An arginine on a helix stood in the middle of the site, a positive charge with lysines nearby and hydrophobic side chains to either side. It belonged to the target, a BrnT family toxin from the Microgenomates group, and the binder facing it was an antibody Fv. Every structure and binding outcome described here came from a prediction model rather than a measurement.

Target sequence: MTRIEINNLVWNDWNVEHVKKHGLTKRIIENAILNIKAFRYGYRARIVLICEFKGNFISIVVDRKTEGKYYIVTARSADRKERKLTI

Starting binder: VH: QVQLQQPGAELVMPGASVKLSCKASGYTFTDYNMHWVKQRPGEGLEWIGEILPKSDIINDNQKFKGKATLTVDKSSSTAYMQLSSLTSEDSAVYYCARGNSFTPDGDRIDYWGQGTSVTVSS VL: DIQMTQSPSSLSASLGGKVTITCKASQDIRNYLAWYQHKPGKGPRLLIHYASRLQPGIPSRFSGSGSGRDYSFSISNLEPVDIATYYCLQLFDTFTFGAGTKLELK

Folding the sequences together gives this model.
Amino acid sequence: MTRIEINNLVWNDWNVEHVKKHGLTKRIIENAILNIKAFRYGYRARIVLICEFKGNFISIVVDRKTEGKYYIVTARSADRKERKLTI
Amino acid sequence: QVQLQQPGAELVMPGASVKLSCKASGYTFTDYNMHWVKQRPGEGLEWIGEILPKSDIINDNQKFKGKATLTVDKSSSTAYMQLSSLTSEDSAVYYCARGNSFTPDGDRIDYWGQGTSVTVSS
Amino acid sequence: DIQMTQSPSSLSASLGGKVTITCKASQDIRNYLAWYQHKPGKGPRLLIHYASRLQPGIPSRFSGSGSGRDYSFSISNLEPVDIATYYCLQLFDTFTFGAGTKLELK
């Protein structure tokens, strides 16, 4: 997994408000997802993306949907364990 | 009512630093981004950068790397921009402005301070 | 970096007339574009966000349109209070203002 198209991200009021609680915006997440440094598969359709934005590592959890769409489940600053995956 | 309060003017010496303040009121400070914008006399607007107070993420214009340092003090709802190693090129009006990103349809910079006029004496 | 090419650099128009200003981005900015009015001695005033959405409190004689790389801004029924410099701003990545358009009334 090396690229996700921004046009395929699914946003609604719920996930915009959810990521805001972690100090992140839709715009920052969309720009971060263009620069994936590491990823891992989660349970079922989930992917955890470790992205880099302006020296900040951001952990983005997406849920794979039909038709090549990705729902933004959550995003937060990457923790130490997650950052180690990018090395 | 949203207000961004900036000092009107600063007179500074070449080679010195200045720390510009932007006091926010009328909204929850940590829920919005803070932007800084430069305008030299007779020139257009130039974006310097933004800071997200809750995450401390900084997104800046690479042109200002090493020149401008963005910080916030959440307890006083105040954003700061420090300009270092001042030259005549830094003489300008500097605006702070609030970034609003509450909808899936995108961001906007919706409220602006009146600007601080920085004059670097020669 | 995303460049914004704003045209024209200046305009002269009559009261009650209509003007149109354009901005072209160096890449697709997905309607992340705003239009600002700026008068000397004041902070810029947001008029249009997300390419075409009128900010609350702004008169409907201001309008915006466009998509992708190409965006337009219009003022109809021009009034003396519309004398200002107008800027586009891309908000897609590392924000870039257009060079501005100075509007004067004849």

Binder residues carry HC for heavy chain or LC for light chain, and unlabelled residues are the target's. Numbering runs sequentially along each chain. Each step was built on the best design so far, the incumbent.

The first step changed HC glutamate 50 to tryptophan and HC aspartate 107 to glutamine. Both acids had formed salt bridges with that central arginine, Arg27, and HC Asp107 had also packed against it. In the prediction, the pair seemed to diminish affinity sharply. No reliable pose emerged, plausibly because Arg27 had lost its charge partners, though the bulky tryptophan may have contributed.

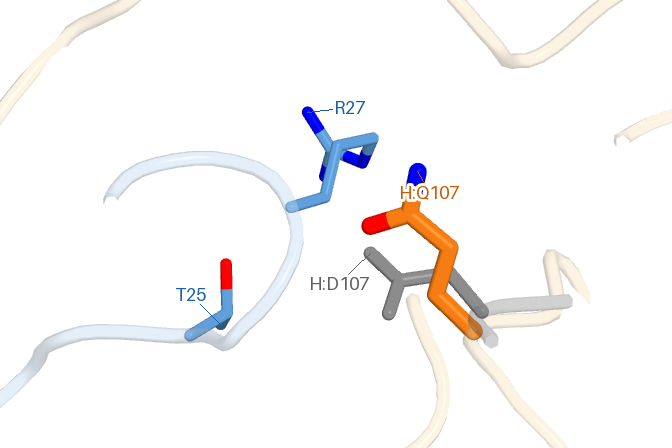
HC aspartate 107 to glutamine near Thr25 and Arg27, overlaid on the earlier pose, with the old side chain gray, the new orange and target residues blue. Only one of the repeated predictions is pictured each time, with dashes for its possible hydrogen bonds; only those that persist from model to model count as bonds in the text.

Next came HC lysine 54 to phenylalanine, in CDR-H2, where the lysine had rested against Gly23. For this variant, predicted binding deteriorated, and the model could not place the binder confidently. A rigid ring may have suited this exposed target loop less than a flexible, polar chain.

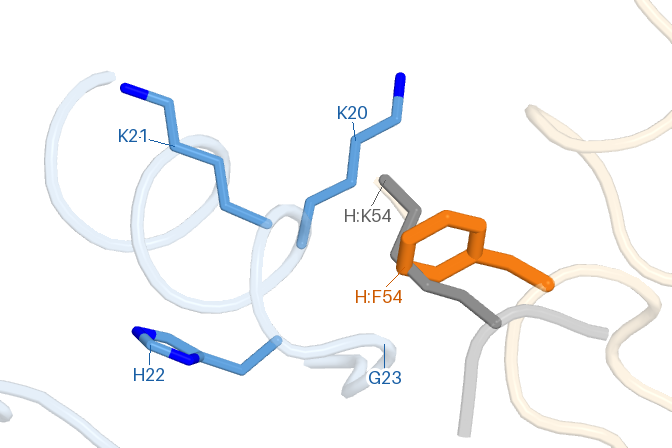
HC lysine 54 to phenylalanine beside Lys20, Lys21, His22 and Gly23.

The third step changed LC arginine 30 to histidine, in CDR-L1. The arginine had hydrogen-bonded to Asn7. Modelled binding came out about flat against the incumbent, which stayed. The pose shifted: the histidine packed against Thr66, while HC Ile57 left Phe53 and Asn56, and HC Asn59 left Phe53. The arginine's hydrogen bond was apparently dispensable.

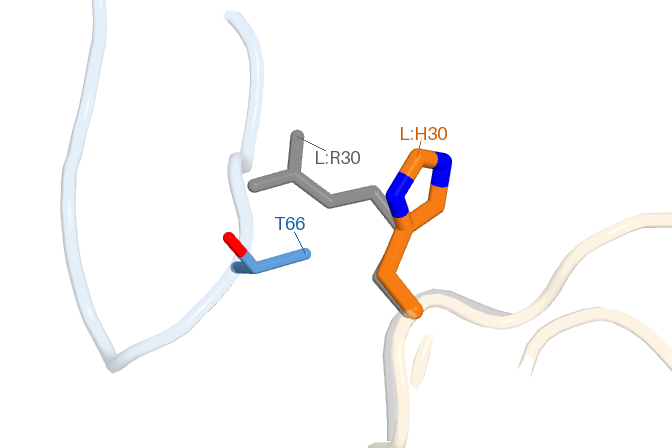
LC arginine 30 to histidine near Thr66, with the old binder overlaid on the new pose.

LC tyrosine 32 to histidine was then paired with LC leucine 91 to tyrosine. The tyrosine had hydrogen-bonded to Lys26, and the leucine had only grazed Arg27. Predicted affinity went down, and the pose was uncertain. The shorter histidine might have missed Lys26, or the new tyrosine might have crowded Arg27.

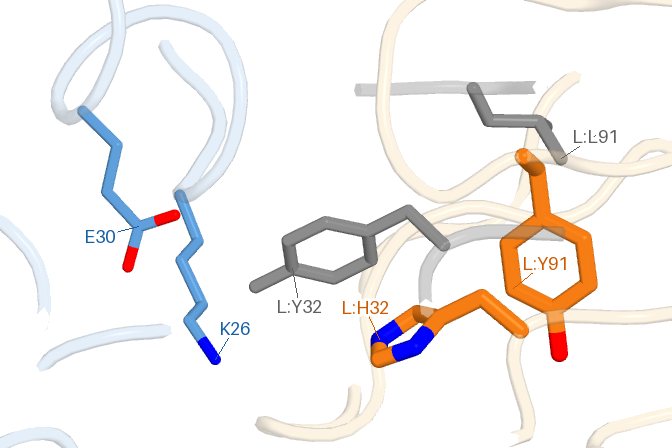
LC tyrosine 32 to histidine and LC leucine 91 to tyrosine, with Lys26 and Glu30.

Step five changed HC serine 55 to glutamate and HC serine 101 to aspartate. The first serine had nestled against Gly23 and hydrogen-bonded to its backbone, while the second had packed on Thr25. This binder was predicted to bind far more weakly than the incumbent, with no dependable pose. Acids might look attractive near so many basic residues, but either of these close-fitting spots may have lacked room for a carboxylate.

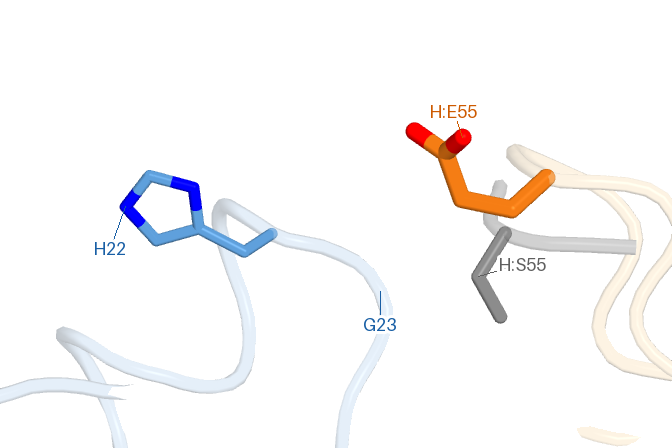
HC serine 55 to glutamate near His22 and Gly23, overlaid on the earlier pose.

HC proline 104 to phenylalanine followed, in CDR-H3. The proline had packed against Trp11 and Asn12, with its backbone hydrogen-bonded to Lys26. The replacement seemed to diminish modelled affinity greatly. No convincing complex formed, suggesting that the ring was too large for this spot.

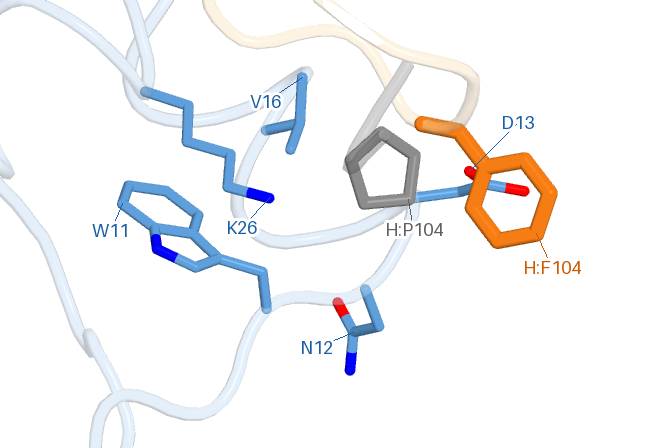
HC proline 104 to phenylalanine among Trp11, Asn12, Asp13, Val16 and Lys26, overlaid on the earlier pose.

Step seven combined HC asparagine 33 to glutamate, in CDR-H1, with HC isoleucine 58 to valine. The asparagine had brushed Thr25 and Arg27, and the isoleucine had brushed the target's Lys54 and Asn56. Predicted binding improved greatly, and this variant became the incumbent.

HC Glu33 formed salt bridges with Lys20 and Arg27 and packed on Thr25, while HC Val58 remained marginal. Elsewhere, HC Leu52 settled on Leu24, HC Asn59 met Ile28, and HC Asp60 gained a backbone hydrogen bond with the target's Lys54. An acid reaching between positive charges was the likeliest explanation, although the glutamate was never tried without the valine.

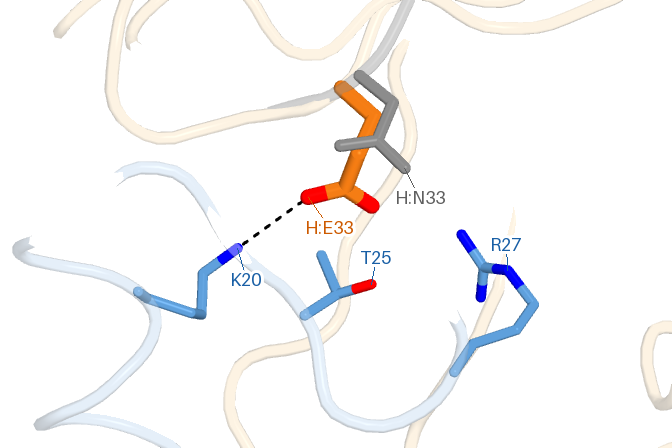
HC asparagine 33 to glutamate with Lys20, Thr25 and Arg27.

The eighth step changed HC threonine 103 to serine, at a CDR-H3 position that had made only glancing contact with Asp13 and Val16. Computed binding was far down against the incumbent, and the pose was unreliable. Such faint contacts did not explain the loss. Perhaps the branched side chain had helped shape the loop.

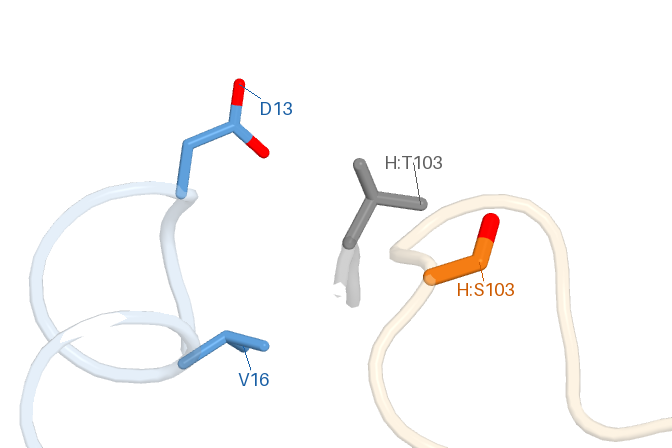
HC threonine 103 to serine near Asp13 and Val16.

In the same loop, HC serine 101 to glycine came with HC phenylalanine 102 to arginine. The serine by now hydrogen-bonded to Lys20 as well as touching Thr25, and the phenylalanine lay against Lys20. Predicted affinity went down.

The new arginine kept that packing and formed a salt bridge with Glu17, and HC Asp107 gained packing on Arg27. However, the glycine only skimmed Val16 and Lys20. HC Asn59 lost Ile28, HC Pro104 lost Trp11, and LC Tyr32 lost its hydrogen bond to Lys26. The added salt bridge apparently could not offset a looser fit.

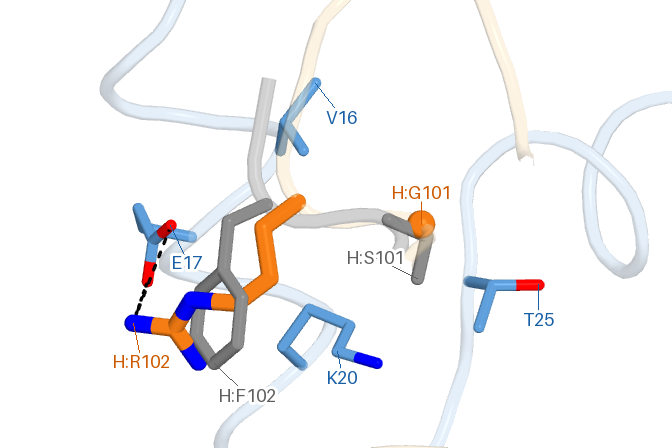
HC serine 101 to glycine and HC phenylalanine 102 to arginine, with Val16, Glu17, Lys20 and Thr25.

Step ten changed HC aspartate 107 to tyrosine, at a position that had held a salt bridge with Arg27. This binder was expected to bind far more weakly than the incumbent. The tyrosine hardly reached Arg27, and HC Asn59 slipped off Ile28. HC Asp105 picked up a salt bridge with Lys26, but this seemed a poor substitute for pairing with the central arginine.

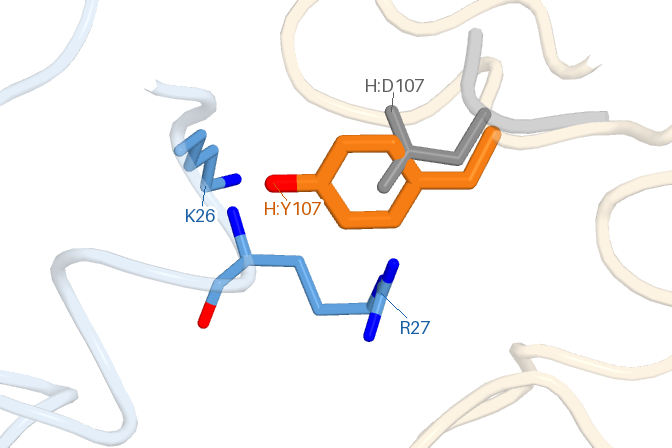
HC aspartate 107 to tyrosine beside Lys26 and Arg27.

The next step joined HC aspartate 31 to glutamate with HC aspartate 107 to asparagine. The former had made a backbone hydrogen bond with Lys20, and the latter its salt bridge with Arg27. Together they seemed to cut predicted affinity severely, leaving no trustworthy pose. Asparagine keeps aspartate's shape without its charge, so the result fitted a need for an acid at HC 107, though the other replacement could have shared the blame.

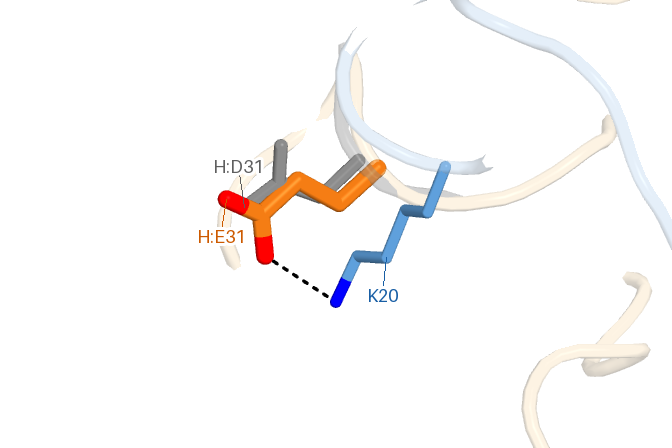
HC aspartate 31 to glutamate near Lys20.

Step twelve changed HC glutamate 50 to aspartate and HC serine 101 to aspartate. The glutamate had paired with Arg27, and the serine had contacted Lys20 and Thr25. Modelled binding deteriorated badly, and no pose was convincing. The shorter acid may have fallen short of Arg27, or aspartate may have fitted poorly at HC 101, as was also possible in step five.

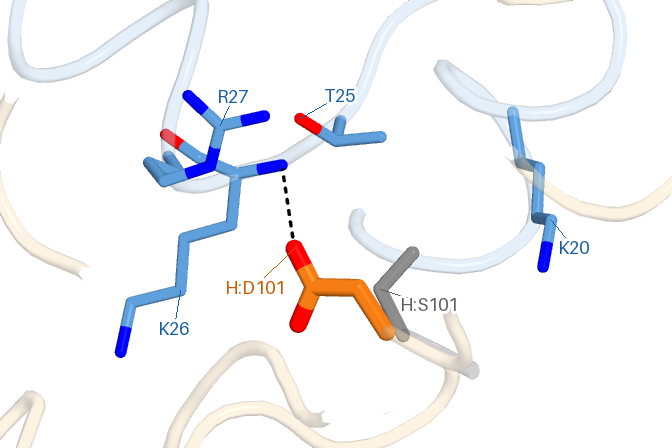
HC serine 101 to aspartate among Lys20, Thr25, Lys26 and Arg27.

HC phenylalanine 102 to isoleucine was then tried with LC phenylalanine 95 to leucine. The rings had packed against Lys20 and Arg27, respectively. Predicted binding was roughly flat, and the incumbent stayed. The leucine still packed on Arg27, while the isoleucine only brushed Val16 and Lys20. Neither position appeared to require an aromatic ring.

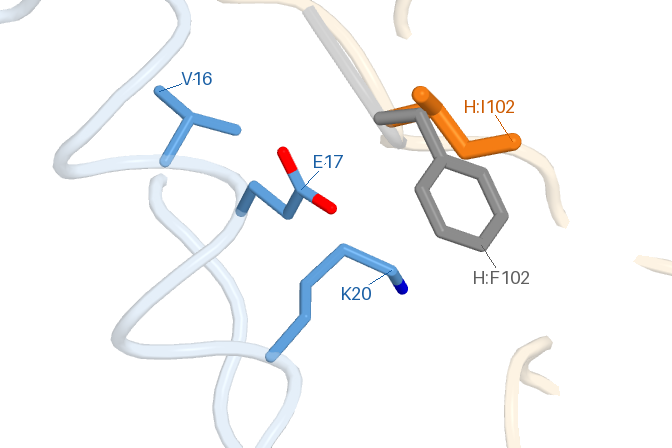
HC phenylalanine 102 to isoleucine near Val16, Glu17 and Lys20.

Step fourteen changed HC proline 104 to valine. In the incumbent, the proline had packed against Trp11, Asn12, Asp13 and Val16 and made its backbone hydrogen bond to Lys26. Predicted affinity went up, and the variant became the incumbent.

The valine kept the packing on Trp11, Asn12 and Asp13, and the backbone hydrogen bond switched to Asp13. HC Thr103 also packed on Asp13, HC Ser101 hydrogen-bonded to Arg27, and HC Lys54 bonded to the backbone of Lys21. Unlike proline, valine has a backbone NH to donate. Phenylalanine has one too, so valine's compact size probably mattered as well.

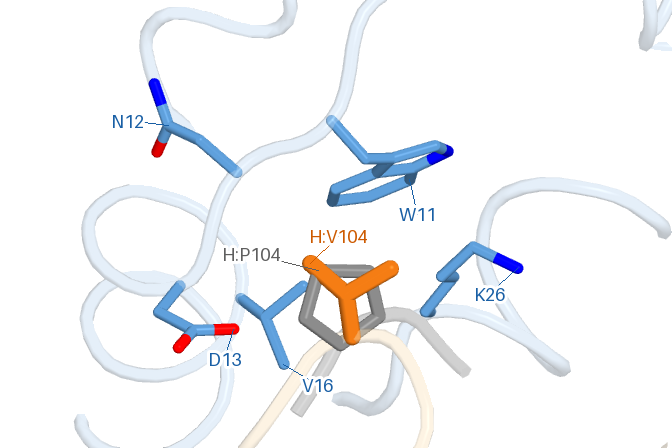
HC proline 104 to valine among Trp11, Asn12, Asp13, Val16 and Lys26.

Step fifteen paired HC aspartate 105 to glutamate with LC aspartate 93 to threonine, in CDR-L3. The HC residue had had no stable target contact, and the LC residue had grazed Asn31. This binder was predicted to bind more strongly than the incumbent, and replaced it.

HC Glu105 still found no steady partner, but LC Thr93 made a backbone hydrogen bond with Asn31. LC Arg30 gained a salt bridge with Glu30, and HC Leu52 packed on Ile28. In exchange, hydrogen bonds from HC Lys54 to Lys21 and from HC Asn59 to the target's Lys54 disappeared, as did HC Val104's packing on Asp13. Removing an acid may have let the LC settle nearer Glu30, but neither replacement was tested alone.

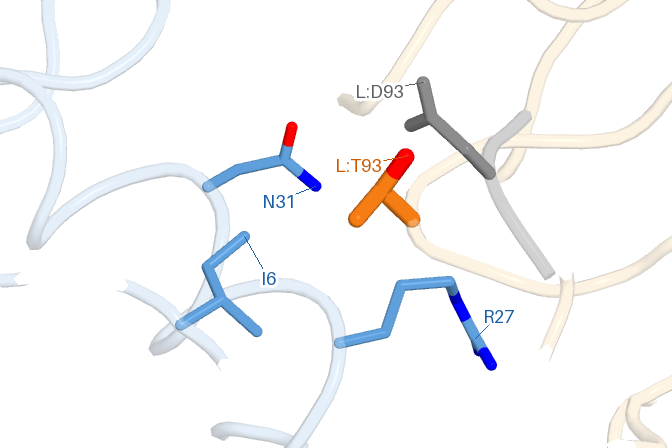
LC aspartate 93 to threonine with Ile6, Arg27 and Asn31.

That design was the best overall, with a confidently modelled interface and predicted binding far better than the start. It carried HC Glu33, HC Val58, HC Val104, HC Glu105 and LC Thr93.

Final binder: VH: QVQLQQPGAELVMPGASVKLSCKASGYTFTDYEMHWVKQRPGEGLEWIGEILPKSDIVNDNQKFKGKATLTVDKSSSTAYMQLSSLTSEDSAVYYCARGNSFTVEGDRIDYWGQGTSVTVSS VL: DIQMTQSPSSLSASLGGKVTITCKASQDIRNYLAWYQHKPGKGPRLLIHYASRLQPGIPSRFSGSGSGRDYSFSISNLEPVDIATYYCLQLFTTFTFGAGTKLELK

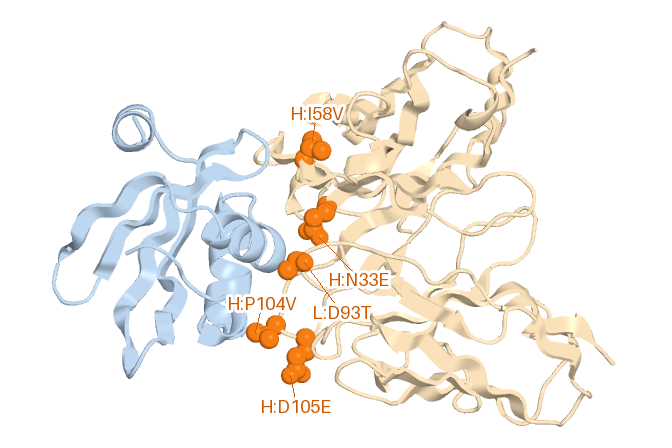
The final complex, with the target pale blue, the binder pale orange and side chains that differ from the start as orange spheres.

For this target, the predictions favored acids gathered around Arg27: glutamates at HC 33 and HC 50 and aspartate at HC 107, with HC Glu33 also reaching Lys20 and HC Asp107 reaching Lys26. They favored a compact hydrophobic residue at HC 104 against Trp11 and Asn12, its backbone free to bond with Asp13, and a threonine beside it at HC 103.

Around that core, the best model kept small serines at HC 55 and HC 101, hydrophobic HC Leu52 against Leu24 and Ile28, and HC Ile57 against Phe53. LC Tyr32 and LC Thr93 supplied hydrogen bonds to Lys26 and Asn31, while HC 102, LC 30 and LC 95 appeared more forgiving. The predictions argued against neutralizing HC 107, placing bulky rings at HC 54 or HC 104, and trimming HC 103. Less firmly, they argued against acids in place of those serines: negative charge seemed to help only where it had the room and reach to meet a partner.